A methionine on a helix of shikimate kinase from a Flavobacteriales bacterium lies at the heart of a hydrophobic patch, and an 84-residue minibinder is modelled with two helices resting against it. Nearby, the target presents lysine and arginine side chains and a glycine-rich loop.

Target sequence: MRYFLVGFMGSGKSSIGKQLAKELNIKHIDLDNLIEESENIKIADIFNNSGENYFRKLEEKYLKETIKEDNILVSTGGGTPANHGLMDIMNNIGETIYLECCTETLFERLNKDKEKRPMISILSDESLMRYIKNKLEERNFFYKKATHTIYNDSGNCVNEIINILG

Starting binder: DKKKKEKEKEKLKVKVKLLLEGLKNLTEEDFDVFEFIIKELIKMAKETNSKISKIFAKAFKAARSKPKDFKKVAKKLLKEILKI

In silico complex, binder last:
């Protein structure tokens, strides 16, 4: 079995992913960490030296390599489903779970963690809300392709996910 | 009016400096936030100083077409803003 968590930044992919993998007694993989560890390069350095397109090629490479493992839960990046063809690949090799949150929840979570998110700290409240709404509208097509959609406005949806997978 | 333009120019400089600092530890989710910030800076610059706006637009285009050297392009952008 292979599960992939997809969703916008602030939706809880990392936190819910760790909890869900523990409850299912399966391996948790963070795709960004996998890329950094396999390449021995930080994502910041990949982007600054080689650009976003090169990072997206590495993202495709390492996402496809997850087919070699079974009994895994992969937490993906917010942009991974929009990387050409990757949403279809994930649905072909496993099941995708979209962690959906309303824009207000995403705003509150991102705004609360501003000090940990330097790029977010540059944005005013108005600009941050506009970013969330615009980017969600753009990505909605890809997120809605998920096998399962689970609301995570509560921050505690692990049991709901287990029941659906059941 | 002159005070307003100088205040907006200083806001642009602060945001560019924060953006350069943010590039040191950005994540995958920061890629699109970065692009959004640049587009907003271009709009803000058009309202206050068309020379700065043209510099931002040129730097953004260069970053997307020549990804190697993005950091050099960003540093050059800051240097050009400081001249104005």
């Amino acid at each position: 079995m292979r599960y992939f968590l997809v969703g916008f930044m602030g939706s809880g992919k990392s936190s819910i992913g760790k909890q869900l993998a523990k409850e299912l007694n399966i391996k948790h993989i963070d795709l960004d960490n996998l890329i950094e560890e396999s390449e021995n390069i930080k994502i910041a350095d990949i982007f600054n030296n080689s650009g976003e397109n090169y990072f997206r090629k590495l993202e495709e490479k390492y996402l496809k390599e997850t087919i070699k493992e079974d009994n895994i839960l992969v937490s993906t990046g917010g942009g991974t489903p929009a990387n050409h063809g990757l949403m279809d690949i994930m649905n072909n090799i496993g099941e995708t779970i979209y962690l959906e949150c309303c824009t207000e929840t995403l705003f509150e979570r991102l705004n609360k963690d501003k000090e940990k998110r330097p790029m977010i700290s540059i944005l005013s409240d108005e600009s941050l809300m506009r970013y969330i709404k615009n980017k969600l509208e753009e990505r909605n097509f890809f997120y809605k392709k998920a096998t399962h959609t689970i609301y995570n406005d509560s921050g505690n949806c692990v049991n709901e996910i287990i029941n659906i997978l059941g | 009016d002159k005070k307003k333009k100088e205040k907006e120019k200083e806001k642009l400089k602060v945001k560019v400096k924060l953006l350069l600092e943010g590039l040191k530890n950005l994540t995958e989710e920061d890629f699109d936030v970065f692009e959004f910030i640049i587009k907003e800076l271009i709009k803000m610059a058009k309202e206050t100083n068309s020379k700065i706006s043209k510099i931002f637009a040129k730097a953004f285009k260069a970053a997307r077409s020549k990804p190697k050297d993005f950091k050099k392009v960003a540093k050059k952008l800051l240097k050009e803003i400081l001249k104005i």

All structures and binding effects described here come from calculation rather than measurement. Each variant is made from the best design so far, called the baseline, and compared with it. Swapped residues always belong to the binder.

## Variant 1: positions 34 and 69

Swapping Phe34 to Ser and Asp69 to Gly gives a better predicted binder. Phe34, on helix 2, packs against that methionine, target Met119, whereas serine only grazes it. Loop position 69 has no lasting contact either way. Some packing is lost elsewhere, but binder Lys15 and Leu26 gain hydrogen bonds to the backbone of target Ile122 and Ala44, so the smaller side chain may let the binder settle differently. Both swaps enter the baseline.

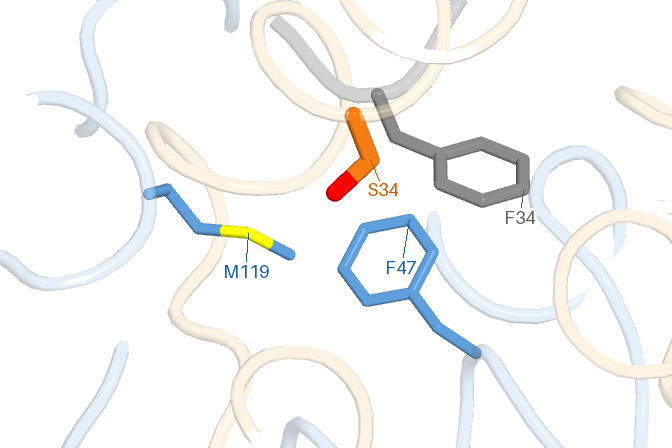
Phe34 to Ser, with the old side chain gray, the new one orange, and target Phe47 and Met119 blue. Here and below, any dashes link polar atoms that lie close in one sampled model; only those that persist from model to model count as bonds in the text.

## Variant 2: positions 18, 26, 28 and 34

With Leu18 to Val, Leu26 to Tyr, Glu28 to Asp and Ser34 to Asp, the design ranks far worse, and the baseline stays. No reliable pose emerges, so the new contacts are unknown. In the baseline, Glu28 on helix 2 forms a salt bridge with target Arg56 and hydrogen-bonds to the backbone of target Gly78 and Gly79. Aspartate, one carbon shorter, may not reach them.

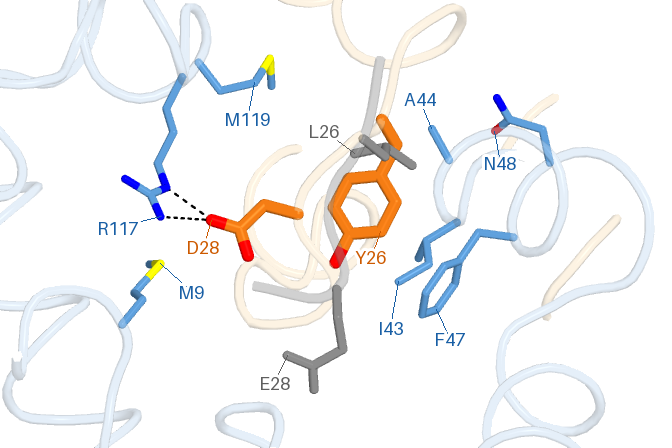
Glu28 to Asp and Leu26 to Tyr, with target Ile43, Ala44, Phe47 and Asn48.

## Variant 3: positions 18, 33, 37 and 67

Leu18 to Phe, Val33 to Leu, Ile37 to Tyr and Pro67 to Glu are strongly disfavored by the calculation and are dropped. Position 33 loses target Met9, and position 67 trades target Asn49 and Ser50 for Asn53. The larger side chains otherwise keep their hydrophobic partners, so the contacts explain little, though crowding is possible.

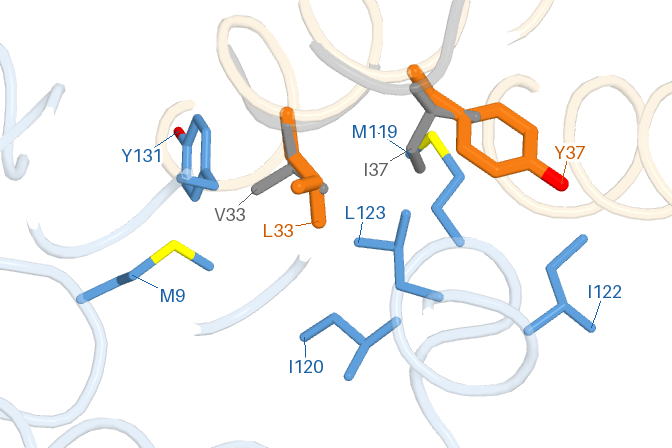
Val33 to Leu and Ile37 to Tyr, with target Met119, Ile120, Ile122 and Tyr131.

## Variant 4: positions 27 and 29

After Thr27 to Pro and Glu29 to Ile, the modelled interaction gets much weaker. Isoleucine still touches target Met9 but cannot replace the salt bridge from Glu29 to target Lys13. Proline may also distort the binder's loop, where neighboring Leu26 loses its backbone hydrogen bond. Neither swap is kept.

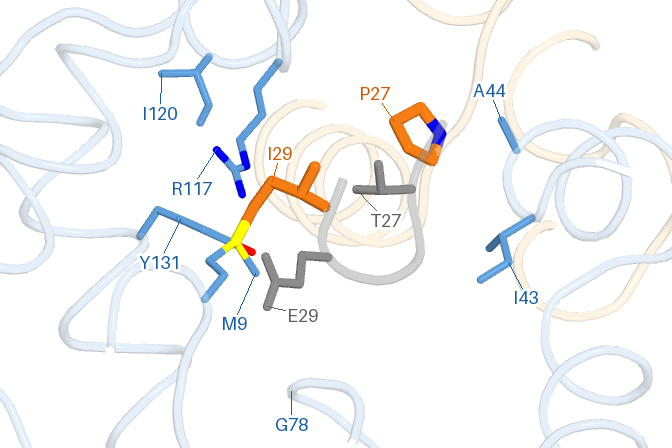
Glu29 to Ile and Thr27 to Pro, with target Met9, Ala44 and Arg117.

## Variant 5: positions 19, 32, 37 and 67

Combining Leu19 to Phe, Asp32 to Ser, Ile37 to Val and Pro67 to Glu is favored by the calculation, and this becomes the baseline. Phe19 on helix 1 reaches target Ile122 as well as Met119, while Val37 keeps isoleucine's partners. Ser32 replaces a salt bridge to target Arg139 with a hydrogen bond, and removing the charge plausibly relieves repulsion from target Glu52. Glu67 hydrogen-bonds to target Asn53, as it also does in variant 3. No single swap can take the credit.

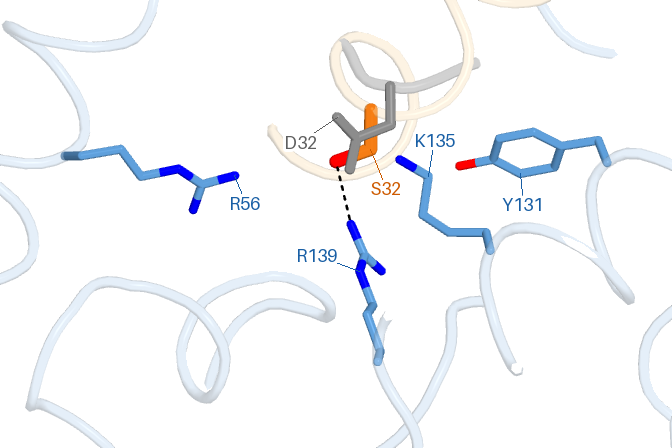
Asp32 to Ser, with target Arg56, Tyr131, Lys135 and Arg139.

## Variant 6: positions 27, 31, 37 and 40

Thr27 to Phe, Phe31 to His, Val37 to Trp and Glu40 to Leu make a far poorer predicted binder, which is set aside. Its pose is too uncertain to interpret. Histidine may suit target Phe47 less well than the nonpolar Phe31 does, and leucine cannot reproduce the hydrogen bond from Glu40 to target Ser127.

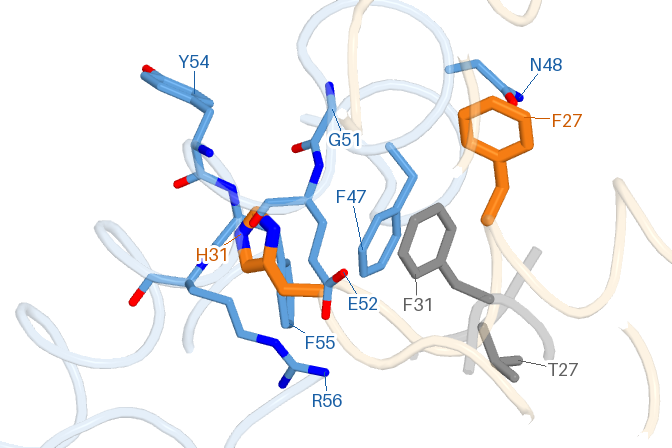
Phe31 to His and Thr27 to Phe, overlaid on the baseline pose, with target Phe47, Glu52 and Phe55.

## Variant 7: positions 28, 30, 40 and 66

The variant with Glu28 to Gln, Asp30 to Phe, Glu40 to Gln and Lys66 to Arg ranks far worse and is discarded. It too lacks a dependable pose. Glutamine has glutamate's length without its charge, so losing the salt bridge from position 28 to target Arg56 is one possible cause.

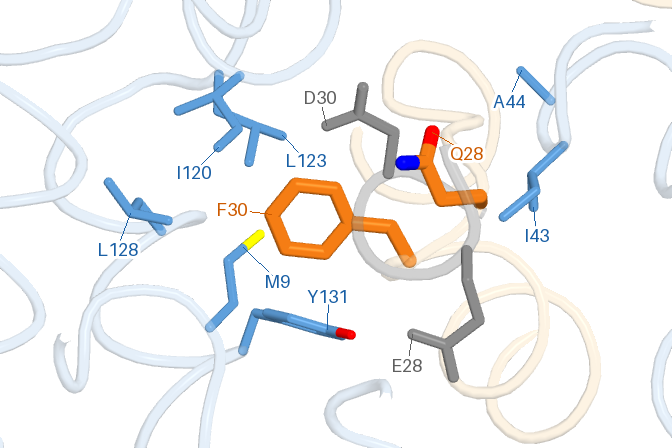
Glu28 to Gln and Asp30 to Phe, with target Met9, Ile43, Ile120 and Tyr131.

## Variant 8: positions 19, 31, 33 and 40

Phe19 to Met, Phe31 to Leu, Val33 to Phe and Glu40 to Tyr leave the modelled interaction about the same, so the baseline stands. Met19 and Leu31 retain the old partners, and Phe33 extends to target Leu123 and Leu128. Tyr40 exchanges a hydrogen bond for packing, while binder Val37 loses target Met119. Gains and losses seem to cancel.

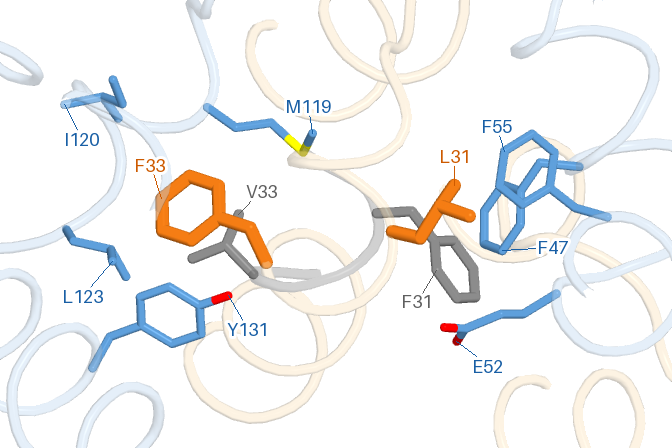
Val33 to Phe and Phe31 to Leu, with target Phe47, Phe55, Leu123 and Tyr131.

## Variant 9: positions 23, 30, 33 and 70

Together, Leu23 to Tyr, Asp30 to Val, Val33 to Met and Phe70 to Ser are expected to hurt greatly, and none is retained. Positions 23 and 70 lose their backbone hydrogen bonds with target Asn48. Binder Glu28 also loses its bond to target Gly78, and binder Glu29 switches from target Lys13 to Arg139. Added packing by Val30 and Met33 apparently cannot compensate.

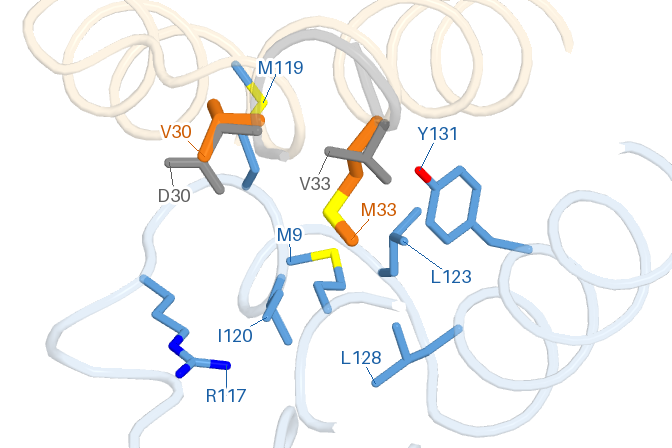
Val33 to Met and Asp30 to Val, with target Met9, Met119 and Tyr131.

## Variant 10: positions 28 and 70

Swapping Glu28 to Pro and Phe70 to Ile yields a poorer predicted binder, leaving the baseline in place. Proline still lies against target Phe47 and Phe55, but has no carboxylate for Arg56 or the glycine loop. Ile70 on helix 4 merely brushes target Asn48, without the earlier backbone bond.

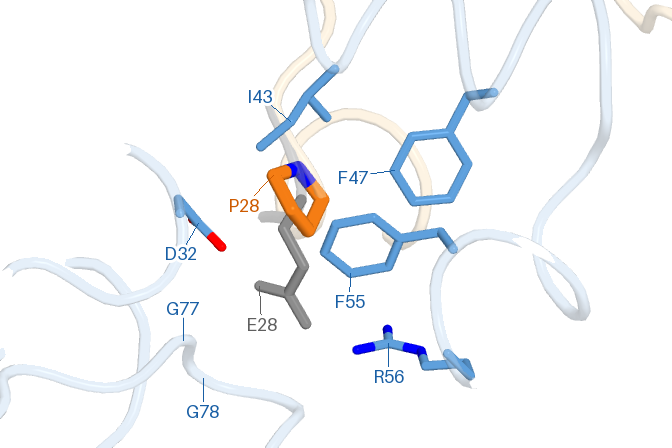
Glu28 to Pro, with target Phe47, Phe55, Arg56 and Gly78.

## Variant 11: positions 31 and 33

With Phe31 to Ala and Val33 to Ile, the modelled interaction gets weaker, and both swaps are dropped. Alanine keeps target Phe47 but loses Glu52, probably leaving space that the ring fills in the baseline. Ile33 trades target Ile120 for Leu123.

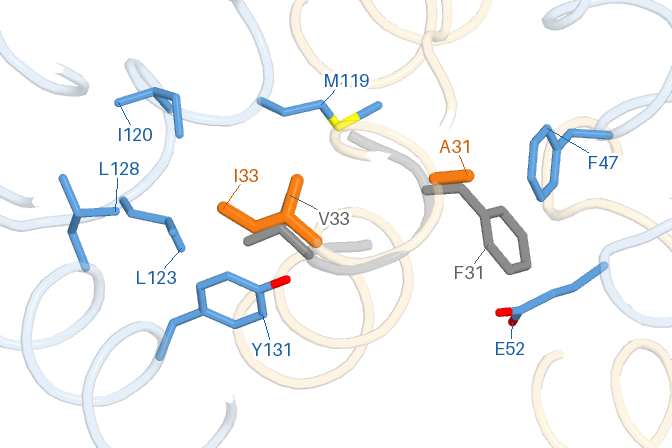
Val33 to Ile and Phe31 to Ala, with target Phe47, Glu52, Ile120 and Leu123.

## Variant 12: positions 18, 30, 31 and 71

The set of Leu18 to Ile, Asp30 to Asn, Phe31 to Ala and Lys71 to Arg is heavily disfavored by the calculation and is not adopted. Ile18 adds contact with target Pro118, but Ala31 again loses target Glu52. Arg71 rests against target Asn48 without the backbone hydrogen bond that Lys71 makes. Several modest losses may add up.

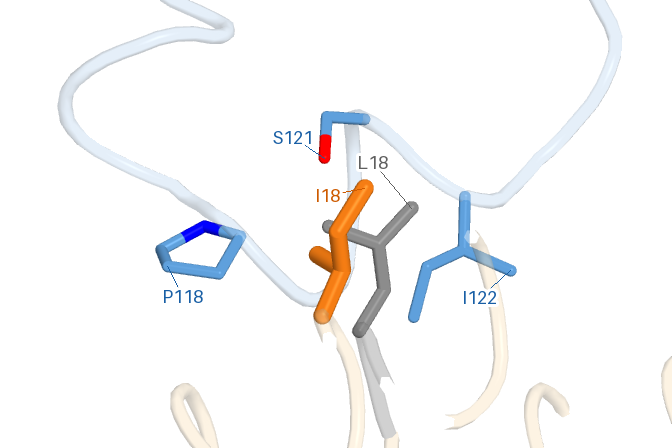
Leu18 to Ile, with target Pro118, Ser121 and Ile122.

## Variant 13: positions 26 and 67

Leu26 to His with Glu67 to Asp ranks worse, so the baseline holds. Histidine preserves the loop's packing against target Ala44 and Phe47, but the backbone bond to Ala44 disappears. Asp67 gains hydrogen bonds to the backbone of target Glu52 and Asn53, a reminder that extra contacts need not improve a prediction.

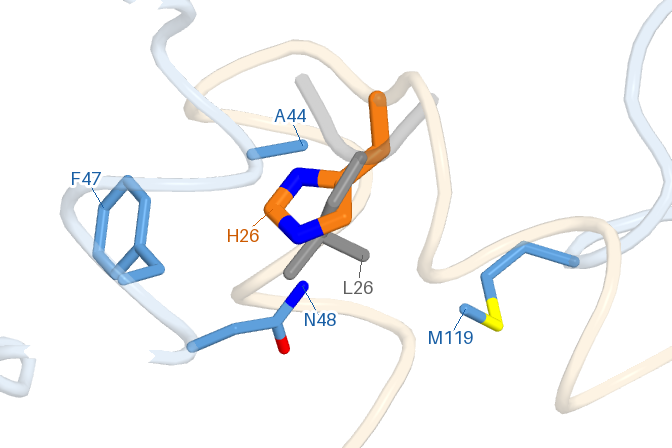
Leu26 to His, with target Ala44, Phe47, Asn48 and Met119.

## Variant 14: positions 31, 63, 66 and 71

Phe31 to Met, Ala63 to Glu, Lys66 to Asp and Lys71 to Leu are jointly expected to hurt and are left behind. Met31 keeps the ring's partners, but position 66 lets go of target Glu52 and Asn53, and position 71 loses its backbone bond to target Asn48. The added acids may be repelled by Glu52.

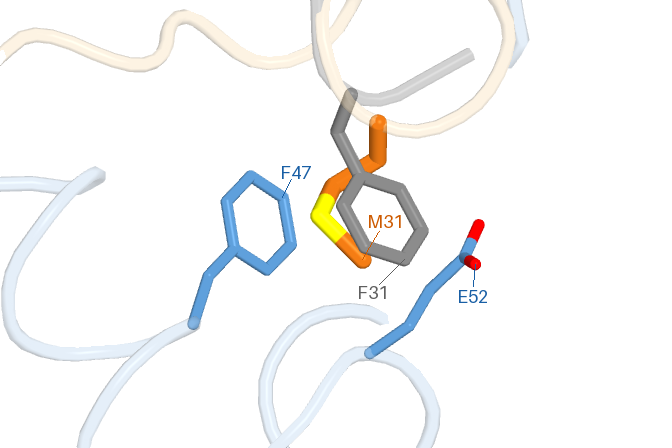
Phe31 to Met, with target Phe47 and Glu52.

## Variant 15: positions 25 and 67

Asn25 to Asp and Glu67 to Arg produce a poorer predicted binder, and neither carries forward. Position 25 only skims target Ala44 in both forms. Arg67 touches target Asn53 without glutamate's hydrogen bond, which may contribute to the decline.

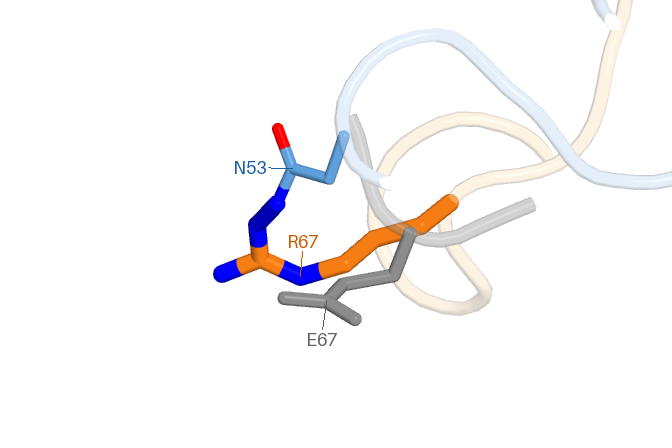
Glu67 to Arg, with target Asn53.

## Variant 16: positions 29 and 65

Following Glu29 to Arg and Ser65 to Gly, the modelled interaction gets far weaker, and the baseline remains. Reversing the charge at position 29 removes the salt bridge to target Lys13 and a hydrogen bond to target Gly78, and puts a positive group beside target Arg117. Position 65 has little contact either way, although glycine could loosen helix 3.

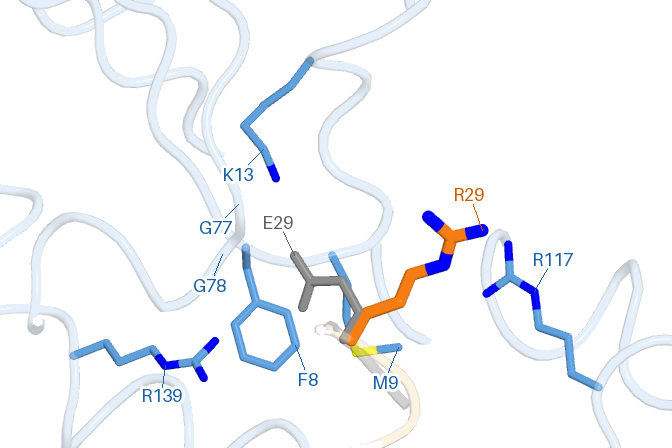
Glu29 to Arg, with target Met9, Lys13, Gly78 and Arg117.

## What the predictions favor

The best design is variant 5, a far better predicted binder than the start, with a confidently modelled interface. It carries Leu19 to Phe, Asp32 to Ser, Phe34 to Ser, Ile37 to Val, Pro67 to Glu and Asp69 to Gly.

Final binder: DKKKKEKEKEKLKVKVKLFLEGLKNLTEEDFSVSEFVIKELIKMAKETNSKISKIFAKAFKAARSKEKGFKKVAKKLLKEILKI

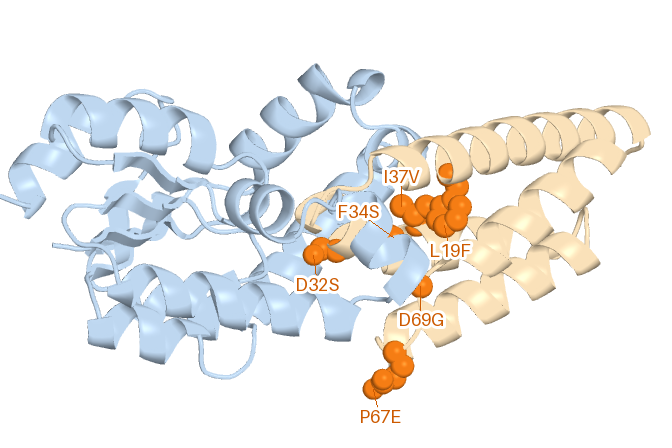
The final complex, with the target pale blue, the binder pale orange, and side chains that differ from the start as orange spheres.

Because swaps always come in groups, the preferences at each position are inferences. The clearest is for glutamate at binder positions 28 and 29, facing the target's Arg56, Lys13 and glycine loop. Every variant that replaces either one ranks worse.

Around target Met119, Ile122 and Tyr131, the predictions favor a hydrophobic face made of binder Leu18, Phe19, Leu23, Val33, Phe36 and Val37, with small serines at 32 and 34. Phenylalanine or leucine at position 31 suits target Phe47. At the edge, they favor binder Glu67 bonding to target Asn53, and intact backbone hydrogen bonds with target Ala44 and Asn48.

The calculations argue against shortening Glu28, removing the negative charge at 28 or 29, shrinking position 31 to alanine, placing large aromatics at 37, or adding acids at 63 and 66 near target Glu52.